The binder covered a mostly helical surface of an archaeal DUF3368 domain-containing protein, where lysines and arginines lay alongside patches of nonpolar side chains. All structures and binding effects described here were computed rather than measured.

The target sequence was: MPVIDSSTLISFAKIQKLDVLALLNGKTITIQDVYEECVERGIHLGFVDALRIKDVFDTKTVTIEKVKKQELFSGVSVIDSKVISLAKEKKDYLFADDIKLGRRARAERIEVRNTPDILLHLVKTKRMTRKECANALRVLVDCKRLSEKTKEAYEKVGGL

The starting design, an 88-residue minibinder, was: GEEQAKYGYGLAIDIVQLVLDGEDEEAKLVAQDLIEYSASFLPPELAQQMEQIVLDFVKAIEAGATDEDMDQFLEKSYNVFSEYLANQ

The two are predicted to dock like this:
Amino acid sequence: MPVIDSSTLISFAKIQKLDVLALLNGKTITIQDVYEECVERGIHLGFVDALRIKDVFDTKTVTIEKVKKQELFSGVSVIDSKVISLAKEKKDYLFADDIKLGRRARAERIEVRNTPDILLHLVKTKRMTRKECANALRVLVDCKRLSEKTKEAYEKVGGL
Amino acid sequence: GEEQAKYGYGLAIDIVQLVLDGEDEEAKLVAQDLIEYSASFLPPELAQQMEQIVLDFVKAIEAGATDEDMDQFLEKSYNVFSEYLANQ
């Protein structure tokens, strides 16, 4: 069961592709703190993305699990440490767009995928078209979750 | 193999994104990770090329990396991993 961080949930909400998370192999999970950040705080602040994210929890596309043994890791928050600890317990991918979180997770031998990585995987497995992927990457640039330069680098890897 | 090359190039992309975000110190930490990871699987000649590419970019970061510096770093990094894959 891959673990999803707030940073990746928000990116998928921005590109309006939260539904493709149901196409991934295995049940996607997260922690309560990520739900509170993305849904409850987002609704309080009036962000439309929060309602889209709430729907993937309501439909069980993403489910909440408790960490049995929480570790604390240097250089990241307590919440980030909880996300890493859950991914360690599940021995599965961490979905994270936050580079610092991703770096710390890799030090714990966790395989990390960000939103561009997931999109390129969906293209490779023919679950997303190249045009849909290119459009999604453009939206990430437009909402400042990806730079033009790094978008071009991902496009080169993906053969777009 | 191909997964290692993709992961390695992903680290190069992360370094550039961190520089663009003004996170120069974190970029230098990821730069060290890229050197170490590349050495774990690249043939020695390519690992040495990758190390030199990264160290040159770290110097550019410390001097205030330009758009040209970032483009060259990404291109040179891509070429190392592409050469690796071409020789598999």
């Amino acid at each position: 069961m891959p673990v999803i961080d707030s940073s990746t949930l928000i990116s998928f909400a921005k590109i309006q592709k939260l539904d493709v998370l149901a196409l991934l192999n295995g049940k996607t999970i997260t922690i309560q703190d990520v739900y509170e950040e993305c849904v409850e705080r987002g609704i309080h602040l009036g962000f439309v993305d929060a309602l889209r994210i709430k729907d993937v929890f309501d439909t069980k596309t993403v489910t909440i699990e408790k960490v049995k043994k929480q570790e604390l890791f240097s250089g990241v928050s307590v919440i980030d440490s909880k996300v890493i600890s859950l991914a360690k317990e599940k021995k599965d991918y961490l979905f994270a767009d936050d580079i610092k979180l991703g770096r710390r997770a890799r030090a714990e031998r966790i395989e990390v995928r960000n939103t561009p990585d997931i999109l390129l995987h969906l293209v490779k497995t023919k679950r997303m078209t190249r045009k849909e992927c290119a459009n999604a990457l453009r939206v990430l640039v437009d909402c400042k979750r990806l730079s033009e330069k790094t978008k071009e680098a991902y496009e080169k890897v993906g053969g777009l | 193999g191909e997964e290692q090359a993709k992961y390695g190039y992903g680290l190069a992309i992360d370094i550039v994104q961190l520089v663009l975000d003004g996170e120069d110190e974190e970029a230098k930490l990821v730069a060290q990770d890229l050197i170490e990871y590349s050495a774990s699987f690249l043939p020695p000649e390519l690992a040495q090329q990758m190390e030199q590419i990264v160290l040159d970019f770290v110097k550019a970061i410390e001097a205030g990396a330009t758009d040209e510096d970032m483009d060259q770093f990404l291109e040179k990094s891509y070429n190392v991993f592409s050469e690796y894959l071409a020789n598999q």

Helix 1 of the binder lay against the target's Ile99 and its helix bearing Thr150, Ala153, Tyr154 and Val157. Helix 2 faced Lys100 and Arg103, and helix 4 ran past Lys149 and Lys156. Each round tested one substitution in the template, meaning the best design up to that point.

The first round, Q17L, replaced a helix 1 glutamine that rested against the target's Ile99 and Thr150 and hydrogen-bonded to Thr150 and to the side chain and backbone of Ser147. The target was predicted to find this variant a far looser partner. Leucine touched Ile99, Leu146 and Thr150 but could form none of those hydrogen bonds, which probably explained the loss.

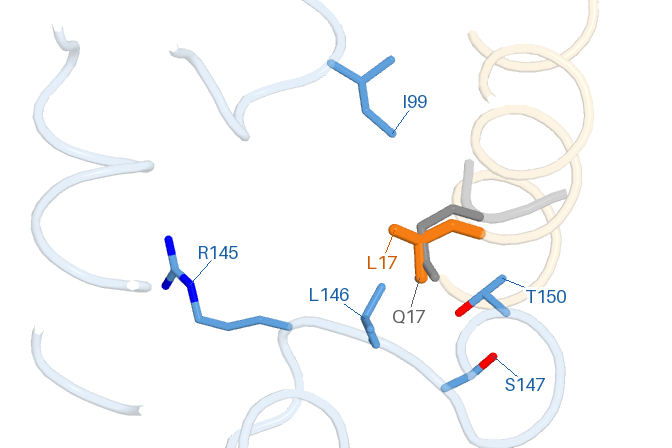
Q17L beside the target's Ile99, Leu146, Ser147 and Thr150, with the old side chain gray, the new one orange and target residues blue. Each close-up shows one of several predicted models, with close polar atoms joined by dashes; a bond that most other predictions lack is treated as absent in the text.

L74V shortened a helix 4 leucine lying against the target's Lys149 and Ala153. Predicted binding went down. Valine only grazed Ala153, suggesting that the position needed leucine's reach.

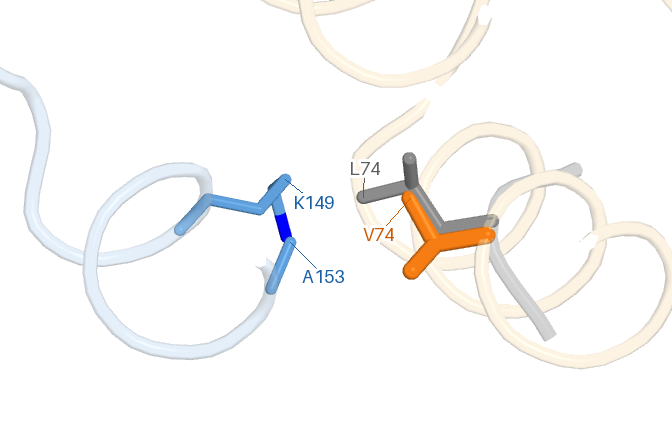
L74V with the target's Lys149 and Ala153.

V30N altered a helix 2 valine that brushed the target's Ile99 and Arg103. The modelled complex bound more tightly than that of the template. Asparagine hydrogen-bonded to Arg106, apparently turning a marginal contact into a useful polar one. This variant became the template.

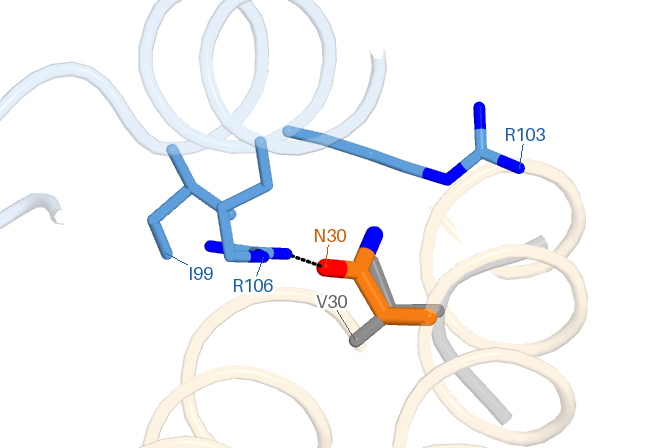
V30N with the target's Ile99, Arg103 and Arg106.

M70L exchanged a helix 4 methionine resting on the target's Lys149. In the model, it left binding essentially unaffected. Leucine made the same contact, so either side chain seemed able to cover the lysine's hydrocarbon stem.

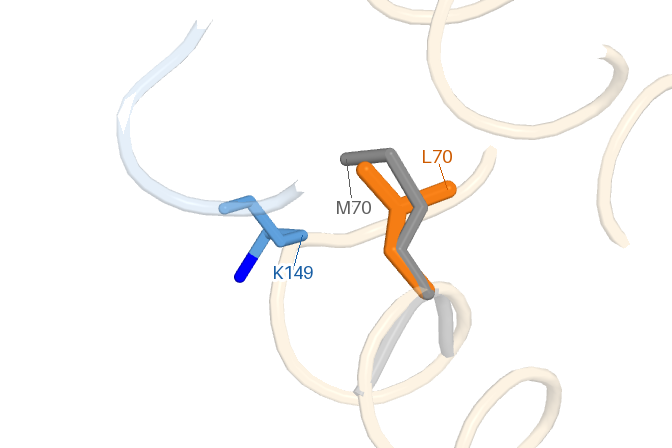
M70L with the target's Lys149.

E23L removed a loop glutamate that formed a salt bridge with the target's Lys100. The variant was predicted to engage the target less strongly than the template did. Leucine found no lasting partner, and the binder's Gln17 lost its bond to the Ser147 backbone. Both losses may have contributed.

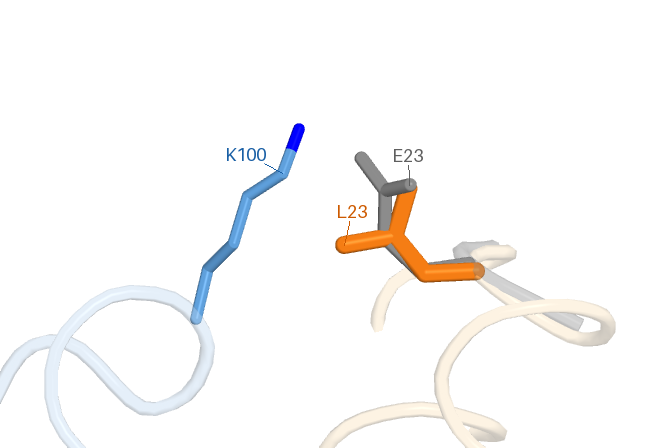
L23, introduced by E23L, with the target's Lys100.

L20E placed a charge in helix 1, where leucine had lightly touched the target's Ser147 and Lys149. Per the model, binding moved neither up nor down. Glutamate hydrogen-bonded to Ser147, and the binder's Val16 gained contact with Thr150, but Gln17 lost a bond to Ser147. These changes plausibly cancelled out.

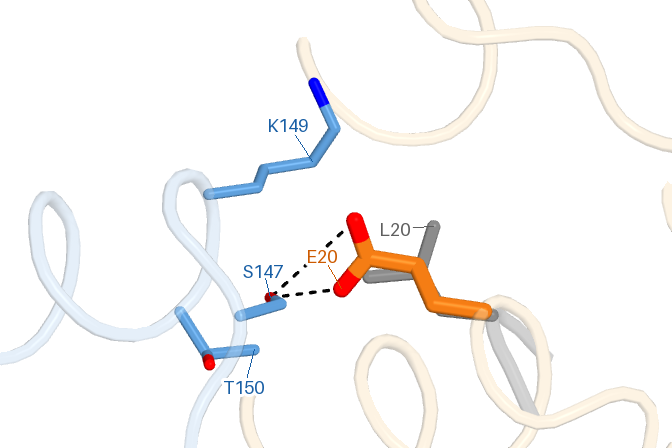
L20E with the target's Ser147, Lys149 and Thr150.

I13V trimmed a helix 1 isoleucine seated against the target's Thr150, Ala153 and Tyr154. The result was a looser predicted partner for the target. Valine kept the same neighbours, so the contacts gave no direct explanation, although it may have filled the space less fully. The binder's Asn30 also lost its bond to Arg106.

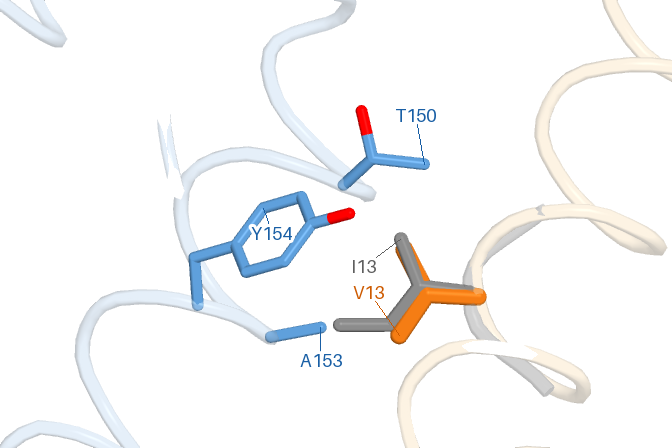
I13V with the target's Thr150, Ala153 and Tyr154.

K6D reversed the charge of a helix 1 lysine that touched the target's Val157 and lay near the like-charged Lys124. Computed binding stayed flat. Aspartate scarcely reached Val157, while the binder's Glu3 lost its salt bridge with Lys124 and approached the target's Glu111. Any relief from repulsion was perhaps offset by these changes.

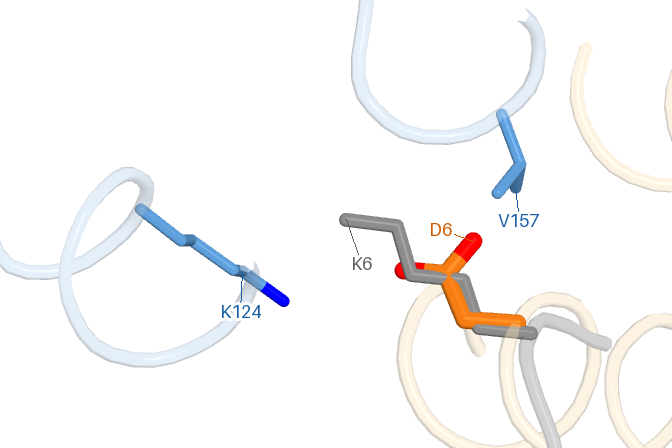
K6D with the target's Lys124 and Val157.

D14Q neutralised a helix 1 aspartate that lay against the target's Ile99; its salt bridge with Arg106 in the starting design was absent from the template. The resulting complex was predicted to bind more tightly. Glutamine kept the Ile99 contact, and a neutral amide may have suited this nonpolar neighbour better. Elsewhere in the binder, Tyr7 gained a hydrogen bond to the Val112 backbone, Val16 met Thr150, and Glu26 replaced Asp33 in a salt bridge with Arg103. D14Q joined V30N in the template.

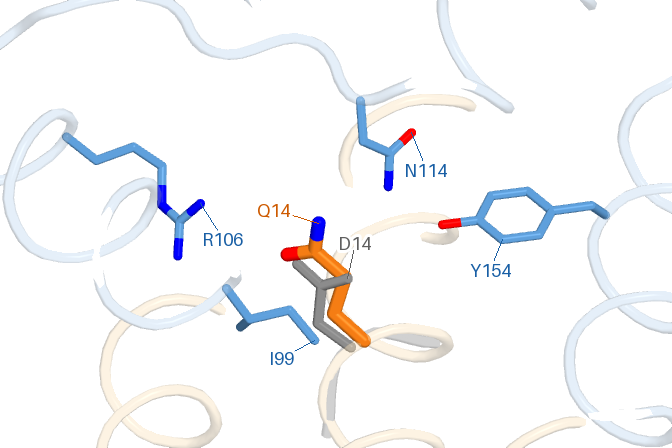
D14Q with the target's Ile99, Arg106, Asn114 and Tyr154.

Q14R then put a positive charge in place of that glutamine beside the target's Ile99. As modelled, it impaired binding. Arginine formed a salt bridge with Asp117 but left Ile99 and came close to Arg106, while the Arg103 bridge passed from the binder's Glu26 back to Asp33. Repulsion and lost packing probably outweighed the new pairing.

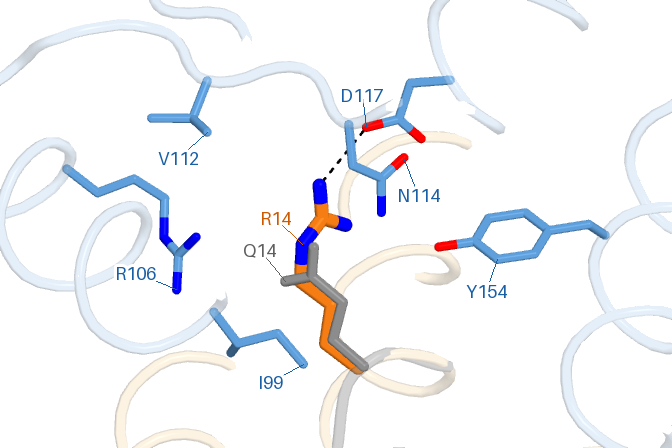
Q14R with the target's Ile99, Arg106 and Asp117.

E26L replaced a helix 2 glutamate that leaned on the target's Lys100 and paired with Arg103. This variant engaged the target less strongly in the prediction. Leucine retained only the Lys100 contact. The binder's Tyr7 and Gln17 gained some packing, but Tyr7 and Asn30 lost their contacts with Arg106, and Gln14 left Ile99. The acid therefore seemed to help position its neighbours as well as to pair with Arg103.

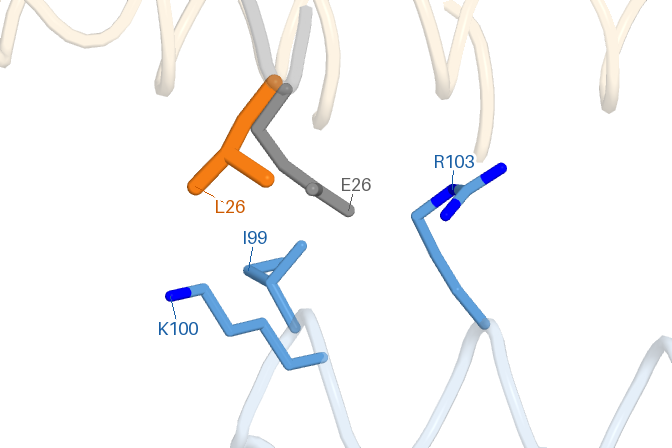
E26L with the target's Ile99, Lys100 and Arg103.

Y7E removed a helix 1 tyrosine that lay against the target's Arg106 and Arg113 and hydrogen-bonded to the Val112 backbone. Modelled binding shifted in neither direction. Glutamate lost those contacts and sat near the like-charged Glu111, while the binder's Asp33 switched from Arg106 to Arg103, which Glu26 released. The contacts did not explain this tolerance.

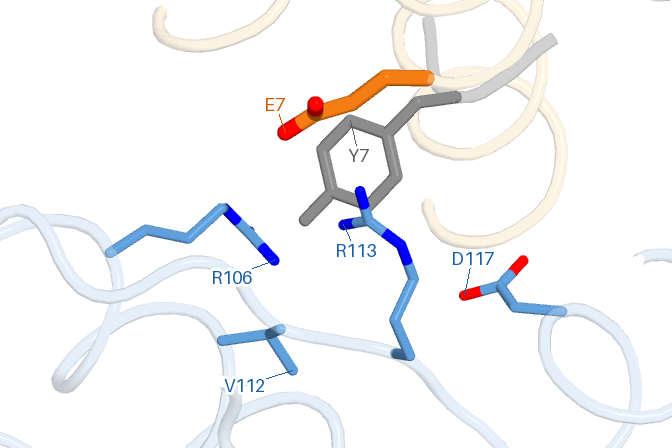
Y7E with the target's Arg106, Val112 and Arg113.

D67E lengthened a helix 4 aspartate paired with the target's Lys149. The target was expected to find it an equally tight partner. The salt bridge persisted, suggesting that either length of acid could reach the flexible lysine.

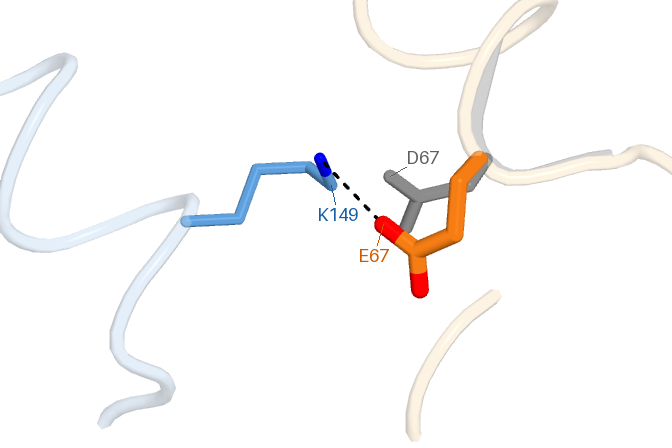
D67E with the target's Lys149.

D33E likewise extended a helix 2 aspartate, which touched the target's Arg103 and formed a salt bridge with Arg106. Predicted binding held level. Glutamate kept both interactions and added packing against Arg106. Elsewhere in the binder, Asn30 moved its hydrogen bond to Arg103, and Glu2 and Asp67 lost their bridges to Lys124 and Lys149, so gains and losses may have balanced.

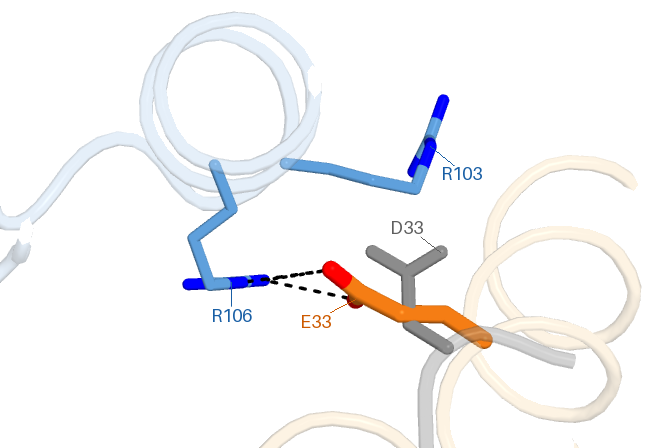
D33E with the target's Arg103 and Arg106.

L85V shortened a helix 4 leucine that had no persistent contact with the target. The computed complex bound about as tightly as that of the template. Valine also stayed clear of the interface, the likely reason for the result, although the binder's Glu2 lost its bridge to Lys124.

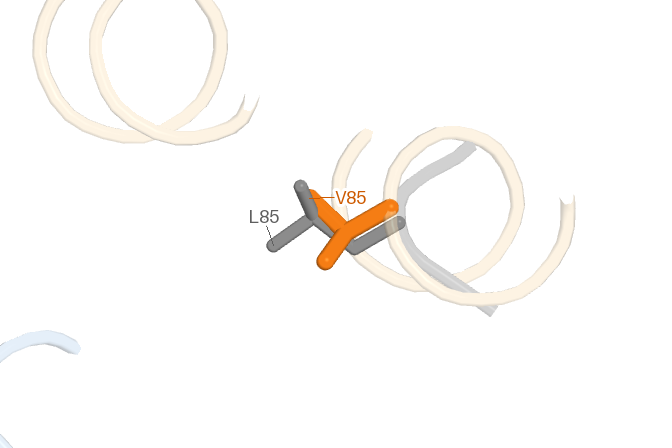
L85V, with no target residue near enough to be drawn.

N30Y put an aromatic ring in place of the helix 2 asparagine bonded to the target's Arg106. The modelled effect was to weaken binding. Tyrosine also hydrogen-bonded to Arg106, as well as to the Ile99 backbone, and lay against Ile99, Arg103 and Arg106. However, the binder's Tyr7 lost Arg106 and Gln14 lost Ile99. Despite new packing by Gln17 and Glu26, the ring seemed to crowd a site better suited to a small polar residue.

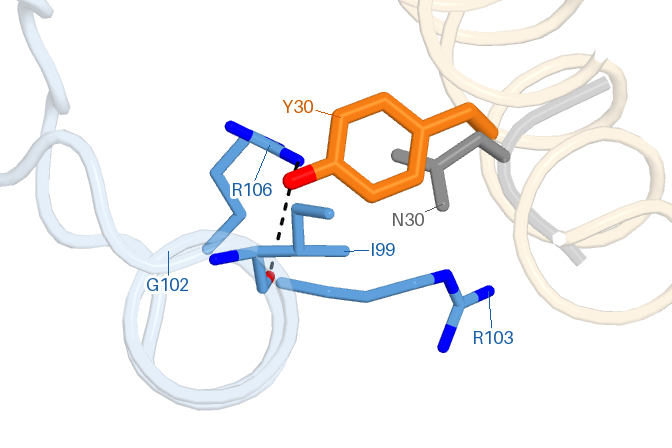
N30Y with the target's Ile99, Arg103 and Arg106.

Y9A stripped the ring from a helix 1 tyrosine covering the target's Ala153 and Val157. The variant was predicted to engage the target about as strongly as the template did. Alanine still touched Val157, while the Ala153 contact and the bridge from the binder's Glu3 to Lys124 disappeared. The ring evidently added little.

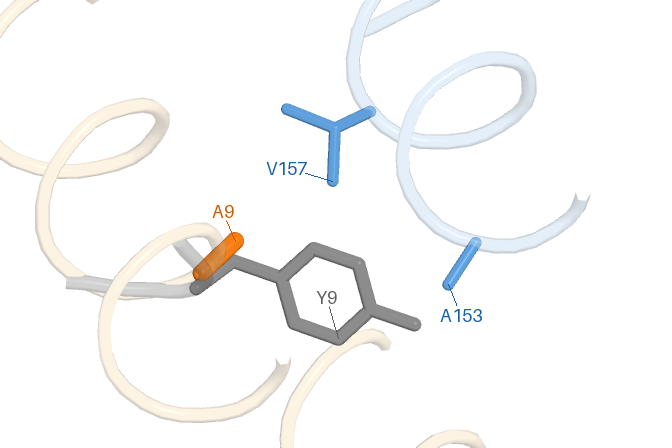
Y9A with the target's Ala153 and Val157.

L20Q returned to the helix 1 leucine, which now skimmed the target's Ser147, Lys149 and Thr150. According to the model, binding neither rose nor fell. Glutamine touched Lys149 and hydrogen-bonded to Ser147, and the binder's Glu26 settled closer against Arg103. As with L20E, Gln17 lost a bond to Ser147, suggesting that one partner for the serine had merely replaced another.

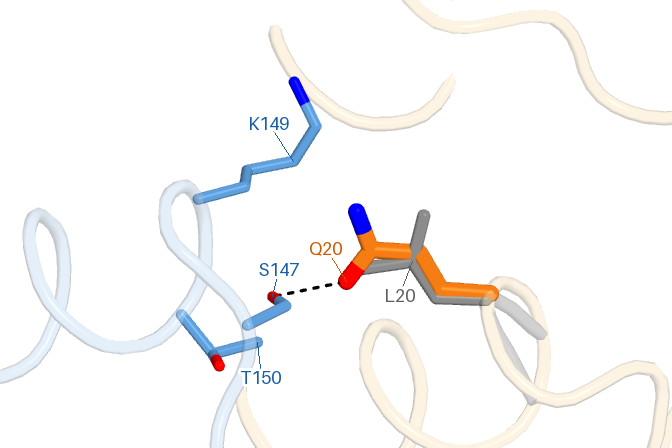
L20Q with the target's Ser147, Lys149 and Thr150.

The best design overall was D14Q/V30N, which had a confidently modelled interface and was predicted to bind better than the starting design.

Its sequence was: GEEQAKYGYGLAIQIVQLVLDGEDEEAKLNAQDLIEYSASFLPPELAQQMEQIVLDFVKAIEAGATDEDMDQFLEKSYNVFSEYLANQ

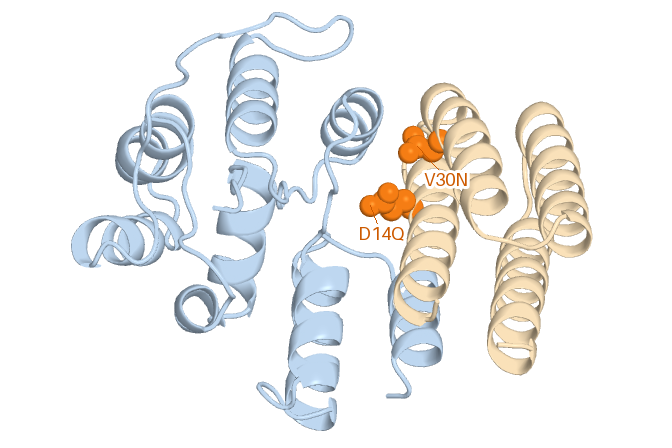
The final complex, with the target pale blue, the binder pale orange and the side chains changed by D14Q/V30N as orange spheres.

Taken together, the predictions favored a binder with a hydrogen-bonding Gln17 facing the target's Ser147 and Thr150, where a nonpolar replacement caused the largest loss. They favored full-sized aliphatic side chains at binder positions 13 and 74, against the surface around Ala153, and acids at positions 23 and 26, near Lys100 and Arg103. Beside the target's Ile99 and Arg106, neutral amides did best, with glutamine at position 14 and asparagine at position 30. Either acid served at positions 33 and 67, and positions 6, 7, 9, 20, 70 and 85 tolerated the substitutions tried. The changes to avoid, by these predictions, were shortening Ile13 or Leu74, replacing the key polar residues with leucine, placing arginine at position 14 near the target's Arg106, and adding a bulky ring at position 30, even one that made additional contacts.